The target is a cupin 2 conserved barrel domain-containing protein from Aquimarina, or possibly one domain of it: MITREINPAGSFKNWDNAKIQELQNSKKSNRVGDILLFEDDRIKVWSILLKPGDQLPFHKHTKNYTWICLTQGVAISHYENGRIVEIKYQKGDVSYYDHDTKGDFVHDLKNTGDLLLKFNTVEYK

The starting binder is an antibody Fv: VH: EVTLKESGPALVKPTQTLTLTCTFSGFSLLSIEIAVGWIRQPPGKALEWLANIFDEDYKAYNPSLKNRLTISKDTSKNQVVLTMTNMDPVDTATYYCARIYGIRIDVWGQGTMVTVSS VL: DIQMTQSPSSLSASVGDRVTITCLASEDIYNFLAWYQQKPGKAPKLLIYATYSLQSGVPSRFSGSGSGTDYTLTISSLQPEDFATYYCQQLYSSSSTFGGGTKVEIK

Computed backbone of the complex, before any changes:
């Protein structure tokens, strides 16, 4: 997985106006995936499926989580603090977010490539 | 509870360098939504933004003061340091540090008064 | 730099009055606008962020409005504790800037 910063935190000057409106009007729900695949007292497992041009809207992460990339592709993510990153995924990429140290955050994810993007996200209760 | 506290000298002579430390608790600069900024206020005058420091060490400075300011952090000590060179009597002000969360300054320190005088 | 012009610089009002304070940005700031209250000898306190959003613990008599370059803070019924200086701030650019302040005084 390769990440490239397109816009640093603290400025919105490189954002599209439509995306600014999307952020400001977003509910920023805790729904961090498209479909809930599994839930018990310890975890939720979400599935994310993005066709080219599809996006996961702005959502808020409030838990530790692992995400698992099931396909290869390219995405762009906008963050509530103005940061924009491009991510190049490979099949089998796995990442962990340490919420206990890094805290809450709000972002979106848009498939900017020409391949289907699919992820599973394991959210720890 | 989130708190910030400014520390440094109350009196600085013209041409000297001012060093201010912000010590904070209740949050971490490892958080990707958190920044710490410095703002000053001359007696009886408006607020003036000085500098911000974000996660991954991105920094922003007031352009009119850019050549005189340096901001740095020590995440292990929960500290942010502002250095301002070539102090002048017009720089006499209360200096605040503050937490930026997402798109807002939500917690301010109490401020520290710095007088620049011979 | 984005200049923030705040008006009026001061006003006198009575308890119960509706008070309106304006900020004009030198360019579009896309609703990245905050309002602060400051009492003498104290640090500023956040009232409103993102033009409309009321910070937790702030009374509902405070409200914000505006878009583009024109923004407004309204106090619907002024209370004794509201006599203070109010500042706007844009957070659209990394070179964040404040308005000059509006002092609200007892008539």
């Amino acid at each position: 997985m390769i990440t490239r910063e397109i816009n640093p935190a603290g400025s919105f000057k490189n954002w599209d106006n439509a995306k600014i409106q999307e952020l400001q009007n977003s509910k920023k729900s805790n729904r961090v995936g498209d479909i809930l695949l599994f839930e018990d007292d310890r975890i939720k497992v979400w599935s994310i499926l993005l066709k080219p041009g599809d996006q996961l809207p702005f959502h808020k992460h409030t838990k530790n989580y692992t995400w698992i990339c099931l396909t290869q592709g390219v995405a762009i993510s906008h963050y509530e603090n103005g940061r924009i990153v491009e991510i190049k995924y490979q099949k089998g990429d796995v990442s962990y977010y340490d919420h206990d140290t890094k805290g809450d955050f709000v972002h979106d994810l848009k498939n900017t490539g020409d391949l289907l993007l699919k992820f599973n996200t394991v959210e720890y209760k | 509870e989130v708190t910030l506290k400014e520390s440094g000298p109350a009196l600085v002579k013209p041409t000297q360098t001012l060093t201010l430390t912000c010590t904070f608790s209740g949050f971490s600069l490892l958080s990707i939504e958190i920044a710490v900024g410095w703002i000053r206020q001359p007696p009886g005058k408006a607020l003036e933004w000085l500098a911000n420091i974000f996660d991954e060490d991105y920094k922003a400075y007031n352009p009119s003061l850019k050549n005189r300011l340096t901001i740095s952090k020590d995440t292990s000590k929960n500290q942010v340091v502002l250095t301002m060179t070539n102090m002048d009597p017009v720089d006499t002000a209360t200096y605040y540090c503050a937490r930026i969360y997402g798109i807002r300054i939500d917690v301010w320190g109490q401020g520290t008064m710095v007088t620049v005088s011979s | 730099d984005i200049q923030m012009t705040q008006s009026p610089s001061s006003l006198s009002a009575s308890v119960g009055d509706r008070v309106t304070i304006t900020c004009l940005a030198s360019e579009d700031i896309y609703n990245f606008l905050a309002w602060y209250q400051q009492k003498p000898g104290k640090a500023p306190k956040l009232l409103i962020y993102a033009t409309y959003s009321l910070q937790s613990g702030v009374p509902s008599r405070f409200s914000g409005s505006g878009s583009g370059t024109d923004y407004t803070l309204t106090i619907s019924s002024l209370q004794p504790e509201d006599f203070a200086t109010y500042y706007c701030q844009q957070l659209y650019s990394s070179s964040s800037t404040f308005g000059g302040g509006t002092k609200v005084e007892i008539k």

Binder residues carry H: for the heavy chain or L: for the light chain, target residues have no prefix, and numbering is sequential along each chain. All structures and outcomes here are computed predictions, not laboratory measurements.

The site has three parts. The target loop from P8 to K13 meets CDR-H2 and CDR-L3, with CDR-H3 and CDR-L1 also closing around its F12. The helical residues N17, I20 and Q24 face CDR-L1. CDR-H1 lies against the strand aromatics Y79 and F105, in a region that also holds the charged E80, R83 and K102.

## Design 1: Light-chain aromatics

L:F32 in CDR-L1 rests against F12 and I20, while L:Y92 in CDR-L3 touches F12 and K13 and pairs its backbone with that of F12. What do L:F32I and L:Y92Q do?

They bring a large predicted loss, so the starting binder remains the parent sequence, the best so far. Isoleucine keeps the same neighbors and glutamine keeps the backbone bond, but both L:Q92 and L:S93 lose contact with K13. The rings probably cover this surface better than their smaller replacements.

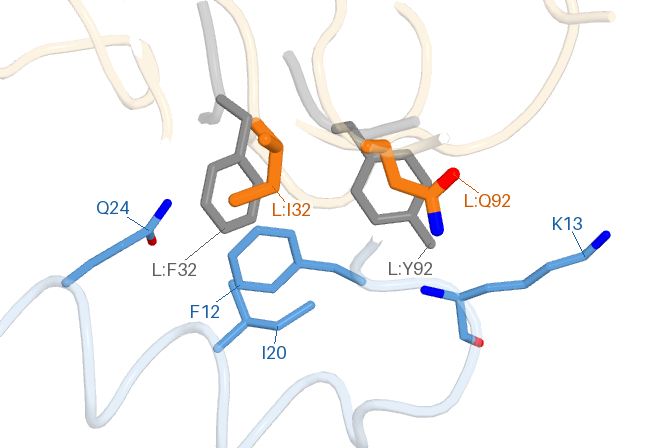
L:Y92Q and L:F32I, with old side chains in gray and new ones in orange, beside target F12, K13, I20 and Q24 in blue. These views use one predicted model apiece and draw its polar contacts as dashes; the text goes by what most predictions agree on, which may be fewer bonds.

## Design 2: Along CDR-H2

H:E56 forms a salt bridge with R83, and H:Y58 lies on P8 and A9. How do H:E56W and H:Y58M fare?

Predicted binding is about the same, and the parent sequence stays. Tryptophan finds no lasting contact and methionine reaches only P8. H:D55 takes over the salt bridge to R83, which may compensate.

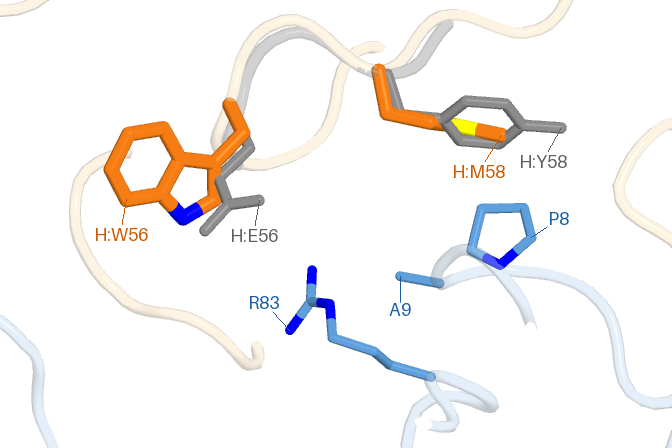
H:Y58M and H:E56W with target P8, A9 and R83.

## Design 3: Around F12 and R83

H:I103 in CDR-H3 joins L:Y92 against F12, while H:E56 pairs with R83. What follows from H:E56D, H:I103L and L:Y92P?

This design is far less likely to bind, by the model, and is dropped. It cannot be placed reliably on the target, so its contacts are unknown. Proline is one suspect, since it lacks an amide hydrogen and constrains a backbone that bonded to F12.

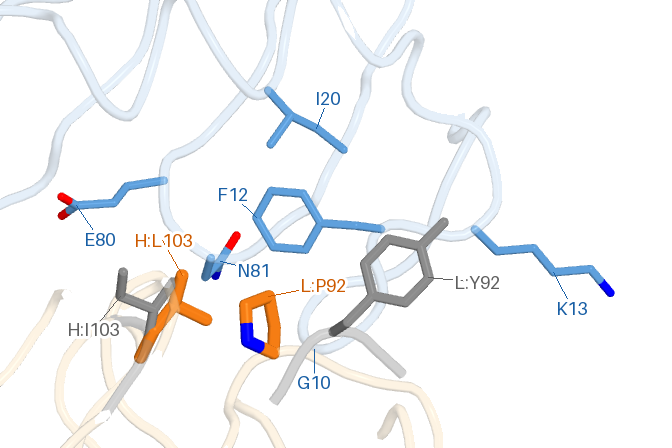
L:Y92P and H:I103L with target residues including F12, K13, I20 and N81.

## Design 4: Polar side chains

H:Y101 in CDR-H3 grazes D104, L:F32 covers F12 and I20, and L:S94 in CDR-L3 shares a backbone hydrogen bond with G10. Where do H:Y101D, L:F32S and L:S94H lead?

The combination is computed to be strongly unfavorable and is set aside. Again no trustworthy arrangement emerges. Serine may leave F12 and I20 uncovered, and aspartate may repel D104, but both are guesses.

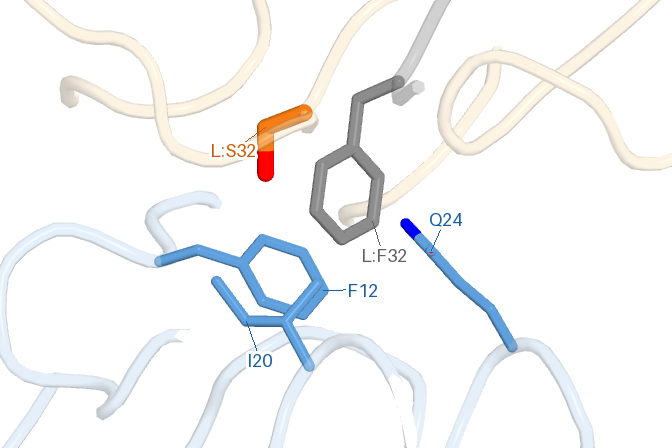
L:F32S beside target F12, I20 and Q24.

## Design 5: Position 32 in each chain

H:I32 in CDR-H1 sits against Y79 and F105, its backbone bonded to N81, and L:F32 contacts F12 and I20. What happens with H:I32H and L:F32Y?

The result is a predicted loss, leaving the parent sequence unchanged. Tyrosine keeps the old ring's contacts. Histidine keeps Y79 and N81 and hydrogen bonds to R83, which also pairs with H:D55, but it gives up F105. Nearby, H:E33 loses its bond to the V106 backbone and H:L30 leaves T101. A polar ring may seat CDR-H1 poorly on this aromatic patch.

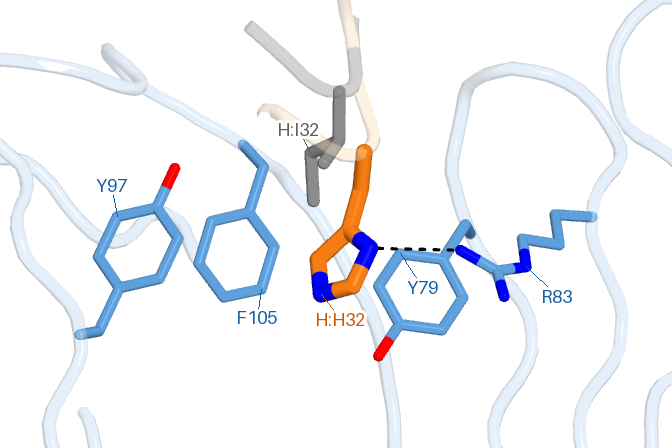
H:I32H among target Y79, R83, Y97 and F105.

## Design 6: CDR-H1 and CDR-H2

H:I32 contacts Y79 and F105. Its neighbor H:E33 touches F105 and bonds to the V106 backbone, close to the like-charged E80, while H:Y58 rests on P8 and A9. What do H:I32P, H:E33D and H:Y58H bring?

They bring a predicted gain, and this design becomes the parent sequence. Proline keeps the old contacts and adds Y97, aspartate preserves those of glutamate, and histidine adds a hydrogen bond to the A9 backbone. H:L30 shifts from T101 to K102, while H:S31 stops leaning on K102 and L:S93 on K13. Proline may stiffen the loop in a suitable shape and the new bond may anchor CDR-H2, though the contributions cannot be separated.

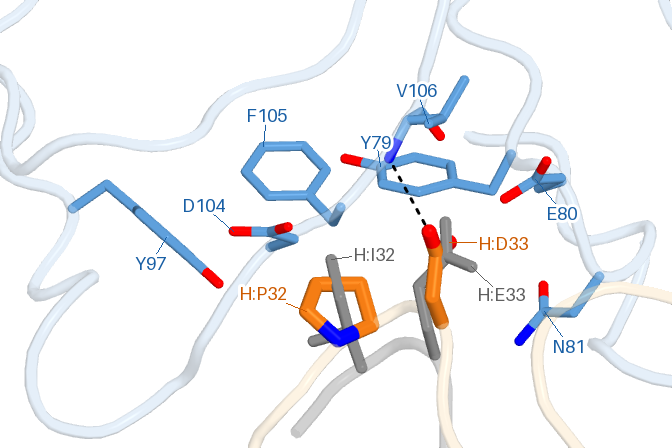
H:I32P and H:E33D with target residues including Y79, E80, Y97, F105 and V106.

## Design 7: Near K102 and G10

H:L30 now touches K102, H:F54 in CDR-H2 covers A9 and G10, and L:S94 bonds to G10 through its backbone. How does the model respond to H:L30R, H:F54Y and L:S94L?

It sees little difference, and the mutations are not kept. Each position retains its contacts, and leucine adds packing against G10 and S11. These positions seem tolerant, and extra contact need not improve a prediction.

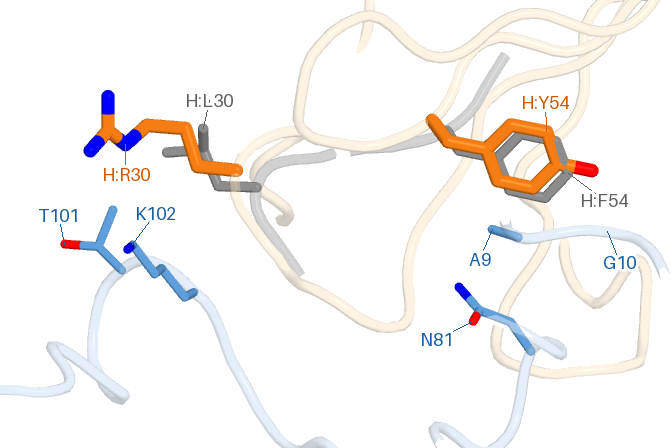
H:F54Y and H:L30R with target A9, G10, N81, T101 and K102.

## Design 8: Two isoleucines

H:P32 nestles against Y79, Y97 and F105, while L:N31 in CDR-L1 only brushes Q24. What is the effect of H:P32I and L:N31I?

By the model, this design is less likely to bind, so proline stays. H:I32 reaches the same aromatics, and L:I31 settles against Q24. Among other shifts, L:Y30 gains a bond to N17 and H:H58 loses its packing on A9. The contacts do not explain the loss, although it fits the idea that proline helps through loop shape.

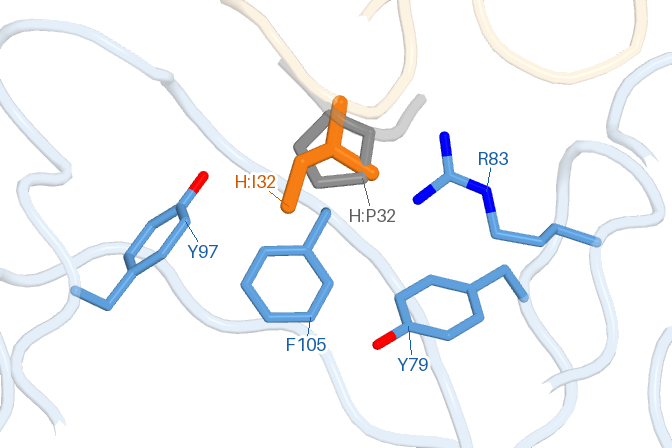
H:P32I beside target Y79, R83, Y97 and F105.

## Design 9: Heavy-chain acids

H:D33 bonds to the V106 backbone near E80, while H:D55 and H:E56 only skim R83 in this parent sequence. What comes of H:D33R, H:D55N and H:E56I?

The set is computed to be unfavorable and is discarded. Arginine forms a salt bridge with E80, but it loses the V106 bond and approaches the positive K60. Asparagine has no stable partner, and isoleucine lies against R83. The lost bond and the removal of acids near R83 may outweigh the new charge pair.

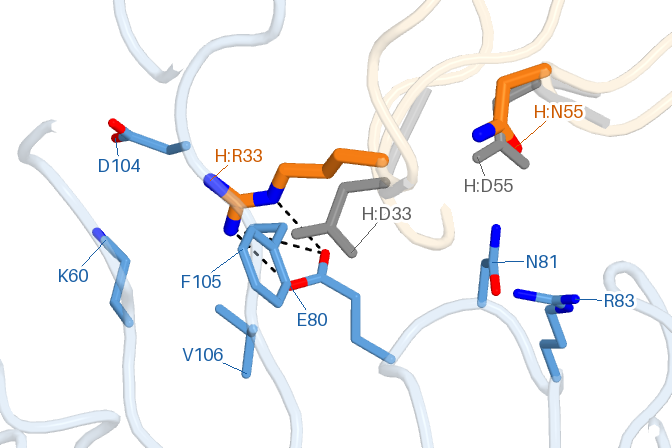
H:D33R and H:D55N with target residues including K60, E80, R83 and V106.

## Design 10: Small residues

H:S31 in CDR-H1 now hydrogen bonds to the D104 backbone, and H:A60 in CDR-H2 makes no persistent contact. How do H:S31G and H:A60N turn out?

The pair is computed to be favorable and enters the parent sequence. Glycine only grazes Y97 and K102, as asparagine does A9 and G10. L:F32 gains Q24, while H:L30 eases off K102 and H:H58 loses its packing on A9. These contacts offer no clear explanation; perhaps glycine lets the backbone relax beside H:P32.

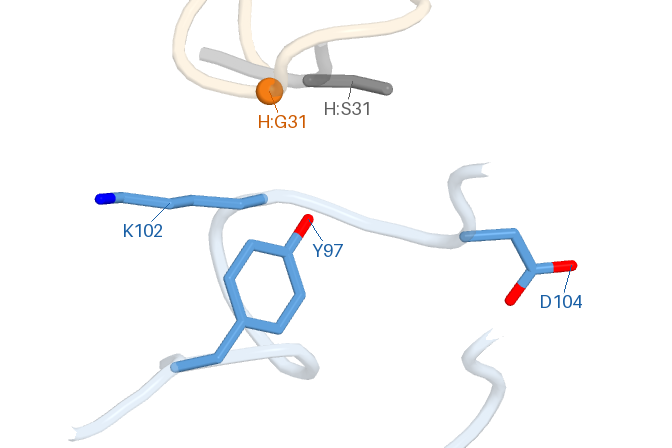
H:S31G with target Y97, K102 and D104.

## Design 11: Beside the lysines

H:L30 lightly touches T101 and K102, and L:S93 in CDR-L3 lies against K13 in this parent sequence. What do H:L30F and L:S93Y change?

They give a predicted loss and are left behind. Phenylalanine rests on K102 and tyrosine on K13, so the contacts show no obvious cause. Large rings may gain little from flexible lysines.

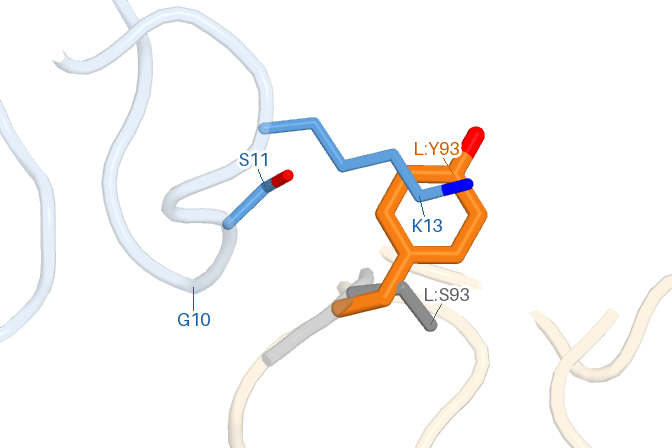
L:S93Y beside target G10, S11 and K13.

## Design 12: Aliphatic side chains

L:F32 touches F12, I20 and Q24, and L:Y92 touches F12 and K13. What happens when L:F32L and L:Y92M replace both rings?

Binding becomes less likely, by the model, and the parent sequence stands. The old contacts persist, methionine adds I20, and further contacts appear with N81 and N17. None of this explains the loss, but flat rings may fit around F12 more snugly than flexible chains.

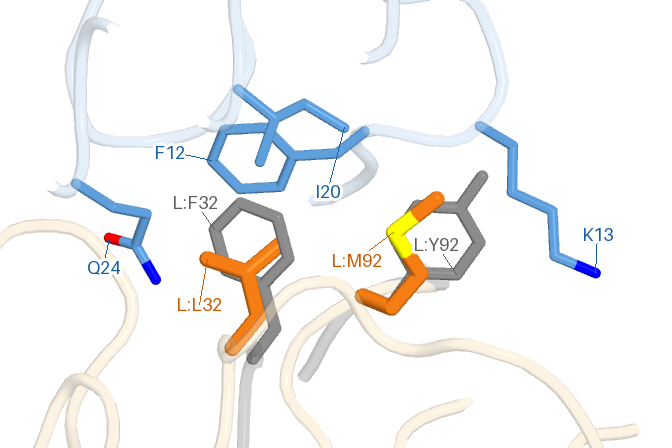
L:Y92M and L:F32L with target F12, K13, I20 and Q24.

## Design 13: An acid and an indole

H:G31 is just within reach of Y97 and K102, while L:Y92 lies on F12 and K13. How do H:G31D and L:Y92W compare?

The predicted loss is large, and neither is kept. Aspartate meets K102, and tryptophan adds I20 to tyrosine's contacts. Although H:F54 and H:H58 gain packing, H:P32 loses Y97, L:Y30 loses N17 and L:F32 loses Q24. Added bulk at either position may displace its neighbors.

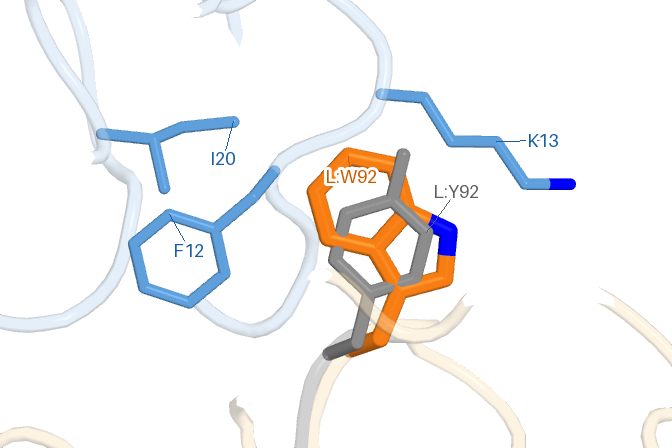
L:Y92W beside target F12, K13 and I20.

## Design 14: Across three loops

H:I34 in CDR-H1 has no regular target partner, H:F54 covers A9 and G10, and L:N31 brushes Q24. What results from H:I34M, H:F54Y and L:N31F?

The prediction is essentially unchanged, so the parent sequence is retained. Methionine and phenylalanine only skim K102 and Q24, respectively, tyrosine keeps A9 and G10, and H:Y101 gains a bond to D104. The new side chains probably bury too little extra surface to matter.

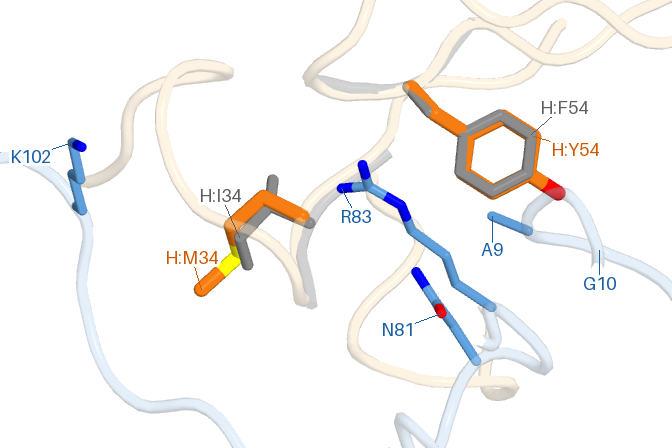
H:F54Y and H:I34M with target A9, G10, N81, R83 and K102.

## What the predictions favor

Design 10 is the best overall, a large predicted gain over the start, and carries H:S31G, H:I32P, H:E33D, H:Y58H and H:A60N: VH: EVTLKESGPALVKPTQTLTLTCTFSGFSLLGPDIAVGWIRQPPGKALEWLANIFDEDHKNYNPSLKNRLTISKDTSKNQVVLTMTNMDPVDTATYYCARIYGIRIDVWGQGTMVTVSS VL: DIQMTQSPSSLSASVGDRVTITCLASEDIYNFLAWYQQKPGKAPKLLIYATYSLQSGVPSRFSGSGSGTDYTLTISSLQPEDFATYYCQQLYSSSSTFGGGTKVEIK

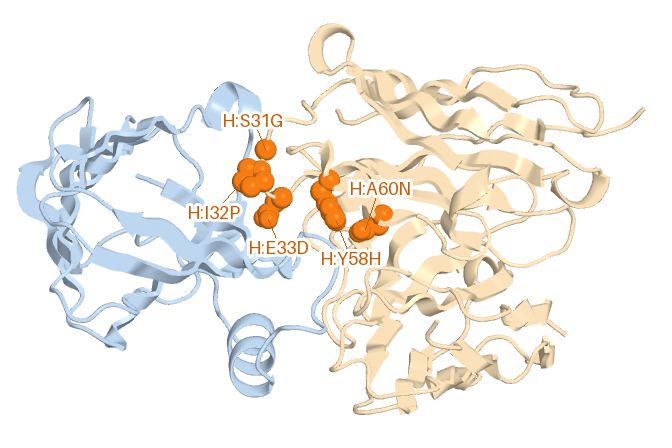
The whole final complex, with the target in pale blue, the binder in pale orange and side chains that differ from the start as orange spheres.

No mutation is tested alone, so each preference is an inference. In CDR-H1, the predictions favor compact residues: H:G31, then H:P32 against Y79, Y97 and F105 with its backbone bonded to N81, then H:D33 accepting a hydrogen bond from the V106 backbone. In CDR-H2, they favor phenylalanine or tyrosine at H:54 over A9 and G10, an acid near R83 (H:D55 in the final design), and H:H58 resting on P8 and bonding to A9.

Around F12, they favor keeping L:F32 and L:Y92 alongside the hydrophobic H:I103. L:Y30 holds the helix at N17, I20 and Q24, the small L:S93 meets K13, and the backbones of L:Y92 and L:S94 pair with the target loop.

The predictions argue most consistently against replacing L:F32 or L:Y92, since every design that does so fares worse, whether the new residue is smaller or larger. They also disfavor the combinations that put aspartate at H:31, histidine at H:32, arginine at H:33, or rings at H:30 and L:93, even where new contacts appear.